Target, an anti-sigma factor antagonist from Actinomycetes: MELSLSTYDSGDHTVLEVGGEVDVYTAPRLREKLVELVEQGSRHVVVDLSRVEFLDSTGLGVLVGALKRLRAVNGTFGLVCSHERLLKIFRITALDRVFSLYDSVAAATAADGDPKAPGSYGTDADPKAPKA

Starting nanobody: QVQLQESGGGLVQAGGSLRVSCAASGRTFGIISMAWFRQAPGKEREFLAAMGIFGFTDYGDSVRGRFTISRDYAKNSVDLQLDGLRPEDTAVYYCAAVRVRPGQSLLDVEEYWGQGTQVTVSS

Predicted structure:
């Protein structure tokens, strides 16, 4: 399956829905889209990975680059992820402590949800622990 | 197949230090992260530290500031320096690795665990 990208706004968040395959051939399109959102002024970005069918290390590198880009402009970057295998990878690589992981877009965009408890999905059992 | 071998465990007095090492052998091409966990009798396995290929490191809250993960290029190992040890740090310490071949999806990765090394901290 090819890469599909669509965006919409939810309050002050920009949600990027990603579907299909993120690999060396499609990752440049994902990177370009994420760069574009920040250049156009998005500061609170949520990437929804729920429909991703394939994600390689190139695609993961694009997501890390986007996180760094959002941090550089004092923004936020969250991931919606329901894949148990991918969540295990985030846990073992410690990326679940770097990315803000959510089980739904509603959780990722909530003003009073758990946006101040990044990594609450994963190995942490205490979601109210302060951020490092 | 990847084999992980932990070493460096032992008995140490409270306040002391140990260095545990994790050497990976076999088909190690494609390892994207290595991590340390521990498990004490009757407790769940606890995350301690991780080092990934993107330059990120992180630590569990109970050990932040006391433990340091590093790569030893001379020994080709990923090490965990354990400082300020307390009796509650007594556990079997495990190394884990995640391997992804080029072109392989992260949804289908290989994970590997070592057999563990015992750390015992006496009061």
């Amino acid at each position: 399956m090819e890469l599909s990208l669509s965006t919409y706004d939810s309050g002050d968040h920009t949600v990027l829905e990603v579907g299909g395959e993120v690999d060396v051939y499609t990752a440049p399109r994902l990177r370009e889209k994420l760069v574009e959102l920040v250049e156009q002024g998005s500061r609170h970005v949520v990437v929804d990975l729920s429909r991703v069918e394939f994600l390689d290390s190139t695609g993961l590198g694009v997501l890390v680059g986007a996180l760094k880009r959002l941090r550089a402009v004092n923004g936020t970057f969250g991931l919606v992820c329901s894949h148990e295998r991918l969540l295990k990878i985030f846990r073992i690589t410690a990326l679940d402590r770097v990315f803000s992981l959510y089980d739904s877009v509603a959780a990722a965009t909530a003003a009073d949800g758990d946006p101040k408890a990044p990594g609450s999905y994963g190995t942490d059992a205490d979601p109210k622990a302060p951020k490092a | 197949q990847v084999q992980l071998q932990e070493s460096g465990g032992g008995l140490v007095q409270a306040g002391g230090s140990l260095r545990v090492s994790c050497a990976a052998s076999g088909r190690t091409f494609g390892i994207i992260s290595m991590a340390w966990f521990r498990q004490a009798p009757g407790k769940e396995r606890e995350f301690l530290a991780a080092m990934g290929i993107f330059g990120f490191t992180d630590y569990g809250d109970s050990v932040r500031g006391r433990f340091t993960i590093s790569r030893d290029y001379a020994k080709n190992s990923v090490d965990l320096q354990l400082d300020g040890l307390r009796p509650e740090d007594t556990a079997v310490y495990y190394c884990a690795a995640v391997r992804v071949r080029p072109g392989q999806s992260l949804l289908d990765v290989e994970e590997y665990w070592g057999q563990g090394t015992q750390v015992t901290v006496s009061s």

The site combines a largely hydrophobic helical face of the target (L60, L86, I89, I92, V98) with the E53–L55 loop and the basic residues R85, K88 and R97. The nanobody meets it mainly through CDR2 and CDR3. Numbering is sequential along each chain. All structures and binding outcomes are computed, not measured. Each design mutates the template, the best nanobody so far.

## Design 1

S33T+L106D ranks lower than the starting nanobody and has no reliable pose. In the template, S33 in CDR1 rests on target T93, and L106 in CDR3 packs against target L55, L60 and L86. Placing a charge among these leucines is probably costly.

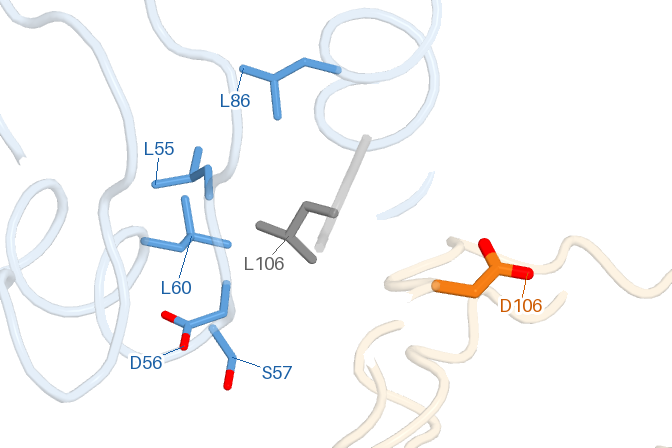
L106D near target L55, L60 and L86, with the old side chain gray, the new one orange and the target blue. In every panel, a dashed line is a polar contact in that particular model; a bond that most other predictions lack is treated as absent in the text.

## Design 2

S33Y+F56W is expected to reduce affinity, and its binding mode is uncertain. Both mutations enlarge contacting residues: S33 against target T93, and F56 in CDR2 against target V64 and V98. Either site may lack room.

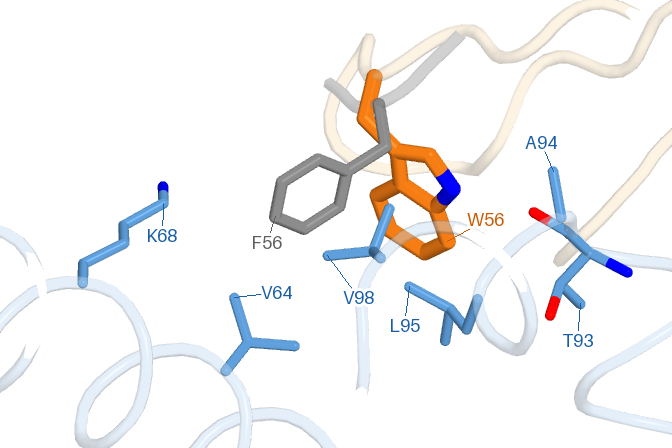
F56W on the template's pose, near target V64, L95 and V98.

## Design 3

The calculation disfavors S33T+V98E and cannot place it confidently. Binder V98 in CDR3 lies on target I89 and I92, a poor setting for a carboxylate. S33T, beside target T93, may also contribute.

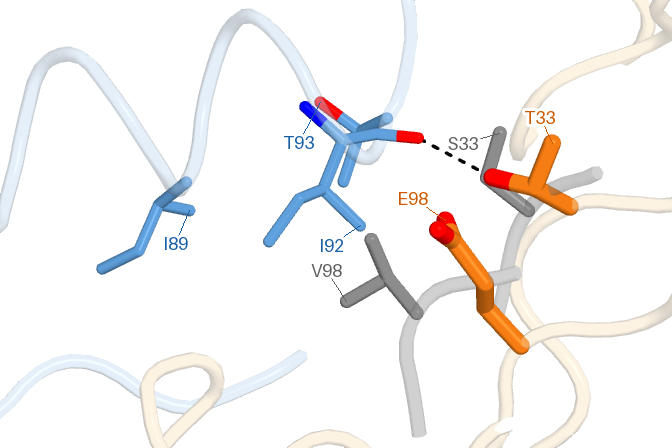
S33T and V98E near target I89, I92 and T93.

## Design 4

Predicted affinity increases with M34A+D58S, which becomes the template. In CDR1, A34 grazes target I92, whereas methionine had no stable contact. In CDR2, S58 gives up the aspartate's salt bridge to target R97 but packs against both R97 and A94, so that ion pair appears dispensable.

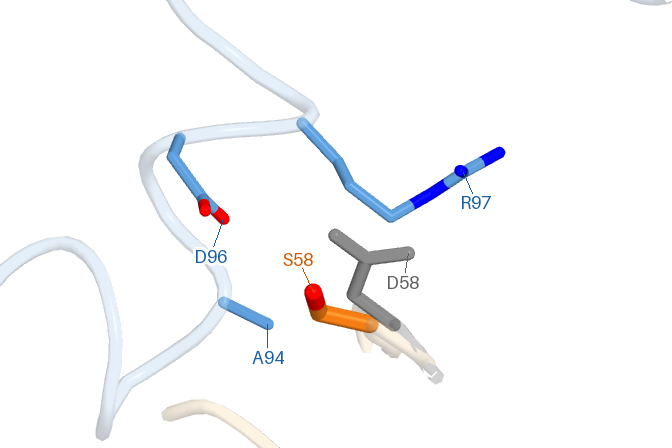
D58S near target A94, D96 and R97.

## Design 5

I32L+V100L ranks higher and is carried forward. Position 32 in CDR1 loses its contact with target T93, and position 100 in CDR3 has no steady contact before or after. Binder F56 gains packing on target L95, so the benefit may be indirect.

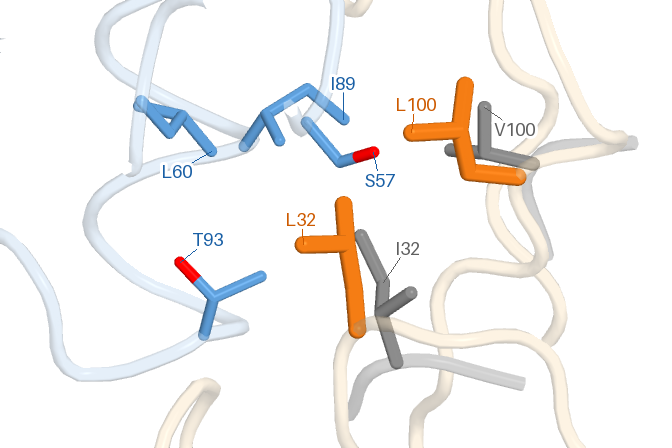
I32L and V100L near target S57, L60, I89 and T93.

## Design 6

L32Y+V98I+L107G ranks far lower, with no dependable pose. Glycine removes the CDR3 side chain that covered target V52, E53, H83 and L86, a plausible cause. Added bulk at binder position 98, against target I89, I92 and T93, could also matter. Binder L32 had no steady contact.

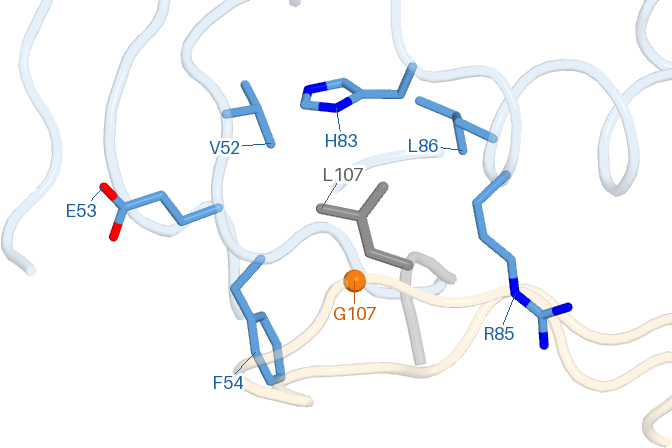
L107G on the template's pose, near target V52, E53, H83 and L86.

## Design 7

G30S+I53V is expected to enhance affinity and becomes the template. Position 30 in CDR1 stays off the target. In CDR2, V53 packs against target L95, where isoleucine only brushed L60 and T93. Binder Y59 and R101 gain backbone hydrogen bonds to target R97 and S57, and L100 reaches T93. The smaller side chain may let the loops settle differently, although target I89 and V52 each lose a contact.

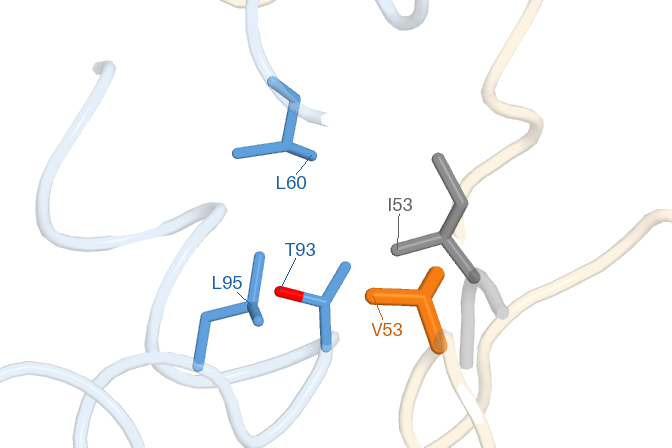
I53V near target L60, T93 and L95.

## Design 8

Predicted affinity decreases sharply with F56W+S105L, and no convincing pose emerges. In the template, F56 contacts target V98, while S105 in CDR3 lies against target F54 and hydrogen-bonds to the L55 backbone. Leucine has no hydroxyl for that bond, and tryptophan may be too large.

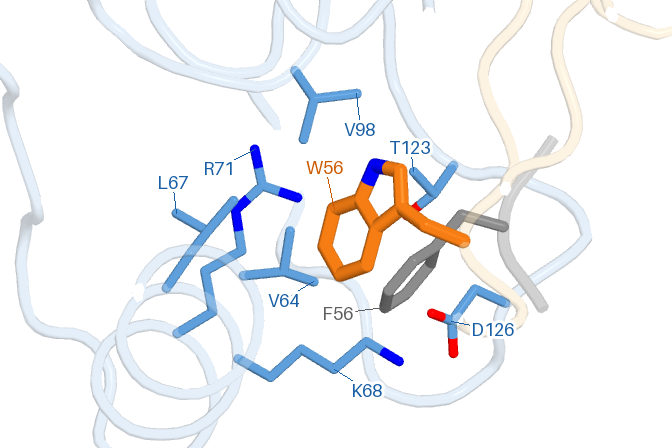
F56W near target V64, L67, K68 and V98.

## Design 9

S58H+E110D is strongly disfavored by the calculation. H58 still packs against target R97, and D110 in CDR3 loses a marginal contact with target R85. Binder Y59 loses its hydrogen bond to R97, and L100 leaves target T93. These changes only partly explain so large a drop.

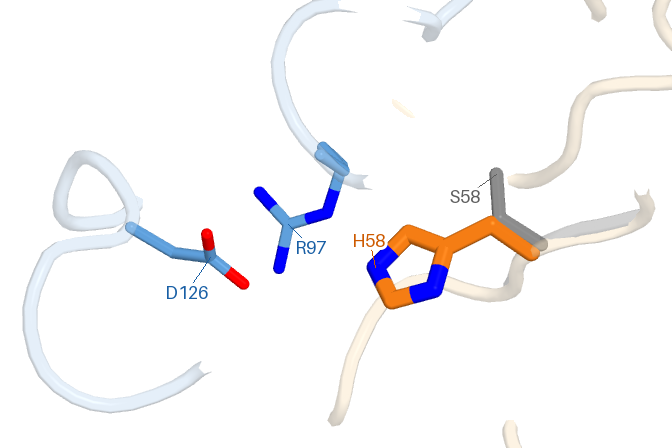
S58H near target R97 and D126.

## Design 10

S30G+R99F ranks lower. Neither position, in CDR1 and CDR3 respectively, contacts the target steadily before or after, yet the pose shifts. Binder R101 and G103 lose backbone hydrogen bonds to target S57 and D56, while S58 gains a bond to target R97. An effect on loop shape is possible.

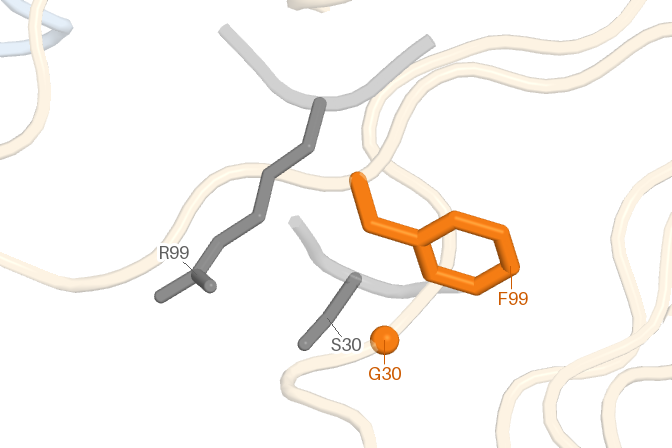
S30G and R99F, with no target residue close enough to draw.

## Design 11

Y59Q+G103Y is expected to reduce affinity. Y103 in CDR3 keeps the backbone hydrogen bond to target D56 and adds packing on V24 and Y25. However, Q59 in CDR2 loses the bond to target R97, and binder A35 and L106 leave target I92 and I89. The new peripheral contacts apparently do not offset the central losses.

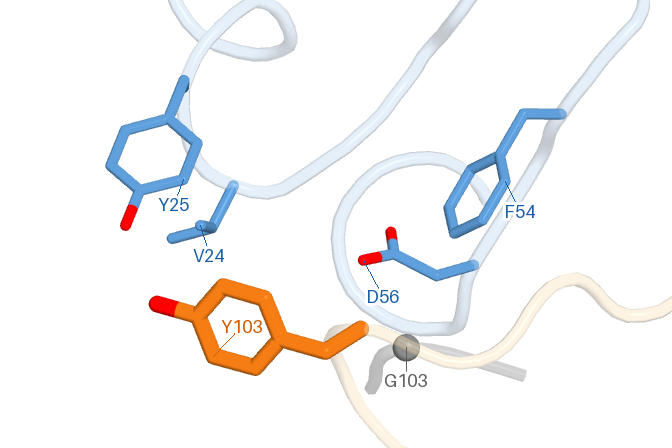
G103Y near target V24, Y25 and D56.

## Design 12

The calculation favors S33G+Y59F+E111I, which becomes the template. I111 in CDR3 forfeits salt bridges to target R85 and K88 but retains packing on K88, I89 and I92. G33 only grazes target I92 and T93, and F59 loses the hydrogen bond to target R97. The pose shifts, bringing binder F37 and A50 onto I92 and L32 onto T93, while some contacts with target V64 and S57 lapse. Better burial of I92 may explain the gain, which cannot be assigned to one mutation.

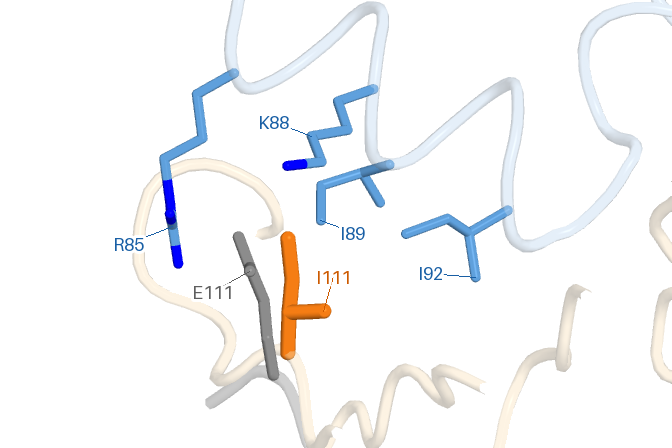
E111I near target R85, K88, I89 and I92.

## Design 13

Predicted affinity decreases markedly with L32N+L106F+L107N. F106 preserves the leucine's contacts and adds target I89. N107, however, loses packing on target V52, H83 and L86 and the backbone bond to R85, and N32 barely reaches target T93. The pose shifts, and binder F37 and A50 leave target I92. Lost hydrophobic coverage is a likely cause.

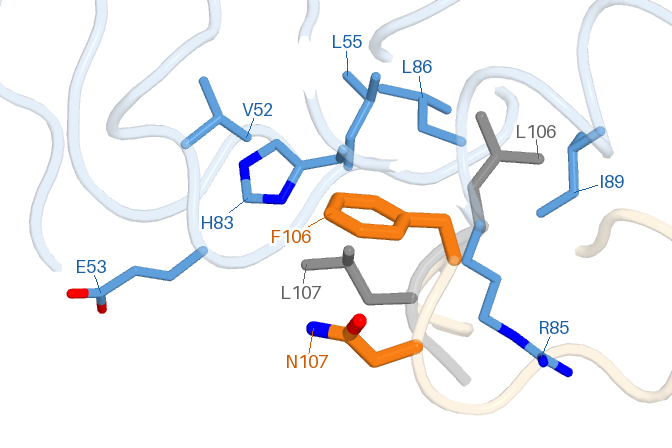
L106F and L107N near target V52, L55, H83, L86 and I89.

## Design 14

S58W+L107D ranks much lower and cannot be positioned reliably. Tryptophan may crowd target R97, against which serine fits. Aspartate replaces the leucine covering target V52, H83 and L86 and puts a like charge near E53.

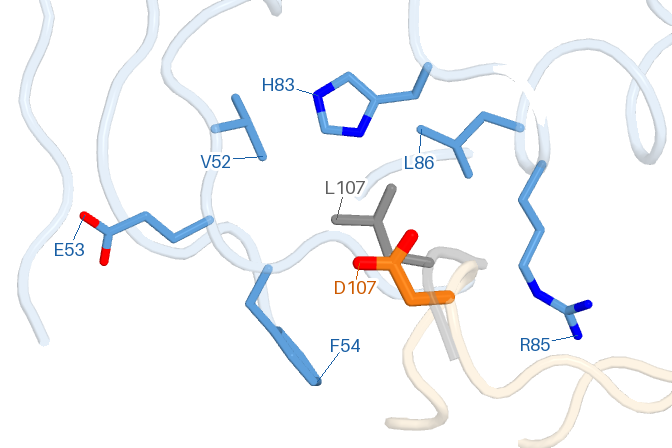
L107D near target V52, E53, H83 and L86.

## Design 15

A35I+L106Y is expected to reduce affinity greatly, and its pose is unresolved. A35 in CDR1 already touches target I92, so a branched side chain may clash. Tyrosine brings bulk and a hydroxyl to the nonpolar site at target L55 and L86.

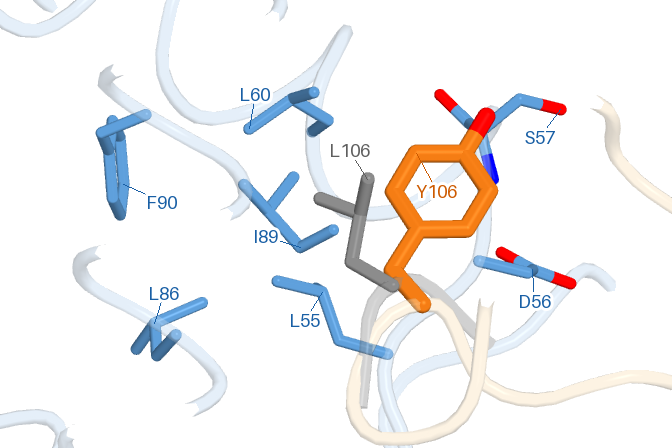
L106Y near target L55, L60, L86 and I89.

## Design 16

T57L+G103K ranks lower. Before and after, position 57 in CDR2 just brushes target A94 and R97, and position 103 just brushes target F54 and D56. The contacts do not explain the decline.

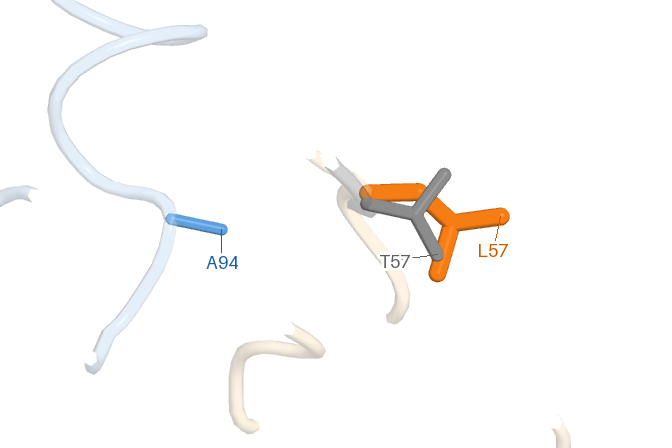
T57L near target A94.

## Design 17

The calculation strongly disfavors A50I+G52R and finds no credible pose. In CDR2, A50 packs against target I92 and A94, and G52 lies just beside target T93 and A94. Larger side chains probably obstruct this close approach.

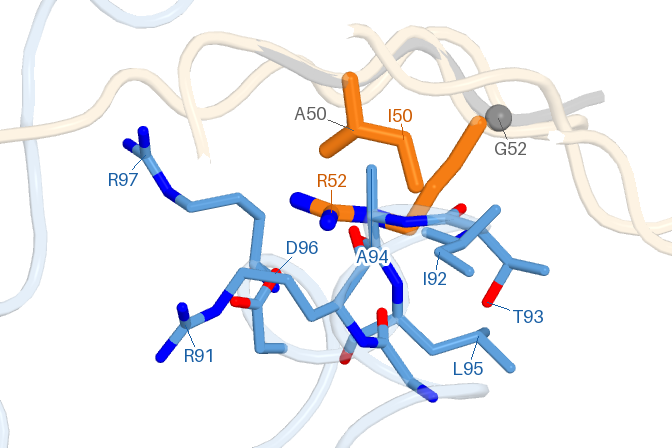
A50I and G52R on the template's pose, near target I92, T93 and A94.

## Final design and target preferences

Design 12 is the best overall, ranking far above the start with a confidently predicted interface. It carries G30S+I32L+S33G+M34A+I53V+D58S+Y59F+V100L+E111I.

Final sequence: QVQLQESGGGLVQAGGSLRVSCAASGRTFSILGAAWFRQAPGKEREFLAAMGVFGFTSFGDSVRGRFTISRDYAKNSVDLQLDGLRPEDTAVYYCAAVRLRPGQSLLDVEIYWGQGTQVTVSS

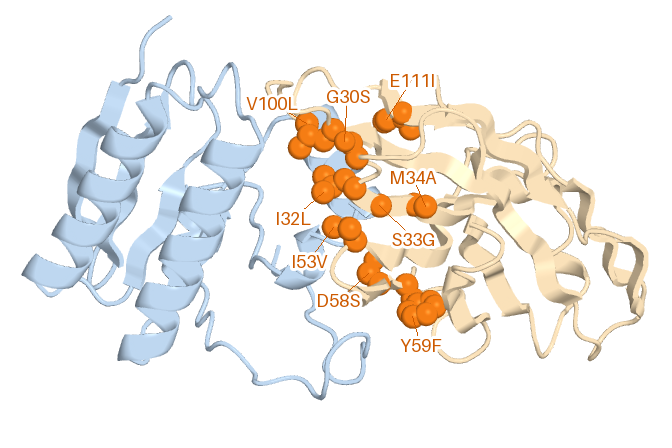
The final complex, with the target pale blue, the binder pale orange and side chains that differ from the start as orange spheres.

The predictions favor two hydrophobic anchors. In the first, binder L106 and L107 cover target V52, L55, H83 and L86, while S105 and the L106 backbone hydrogen-bond to the target L55 backbone. In the second, binder A35, F37, A50, V98 and I111 surround target I92, whose backbone bonds to binder A34, and V109 helps cover target I89. At the edge, binder F56 rests on target V98 and S58 on target R97.

The favored pattern is leucine at binder positions 106 and 107, serine at 105, aliphatic residues at 98 and 111, and small residues at 33–35, 50, 52 and 58. The salt bridges from positions 58 and 111 appear unnecessary. Changes to avoid are charge at 98, 106 or 107, loss of the hydrophobic side chain at 107, tryptophan at 56, and bulk facing target I92–A94 or R97. Because every design combines mutations, these preferences for single positions remain inferences.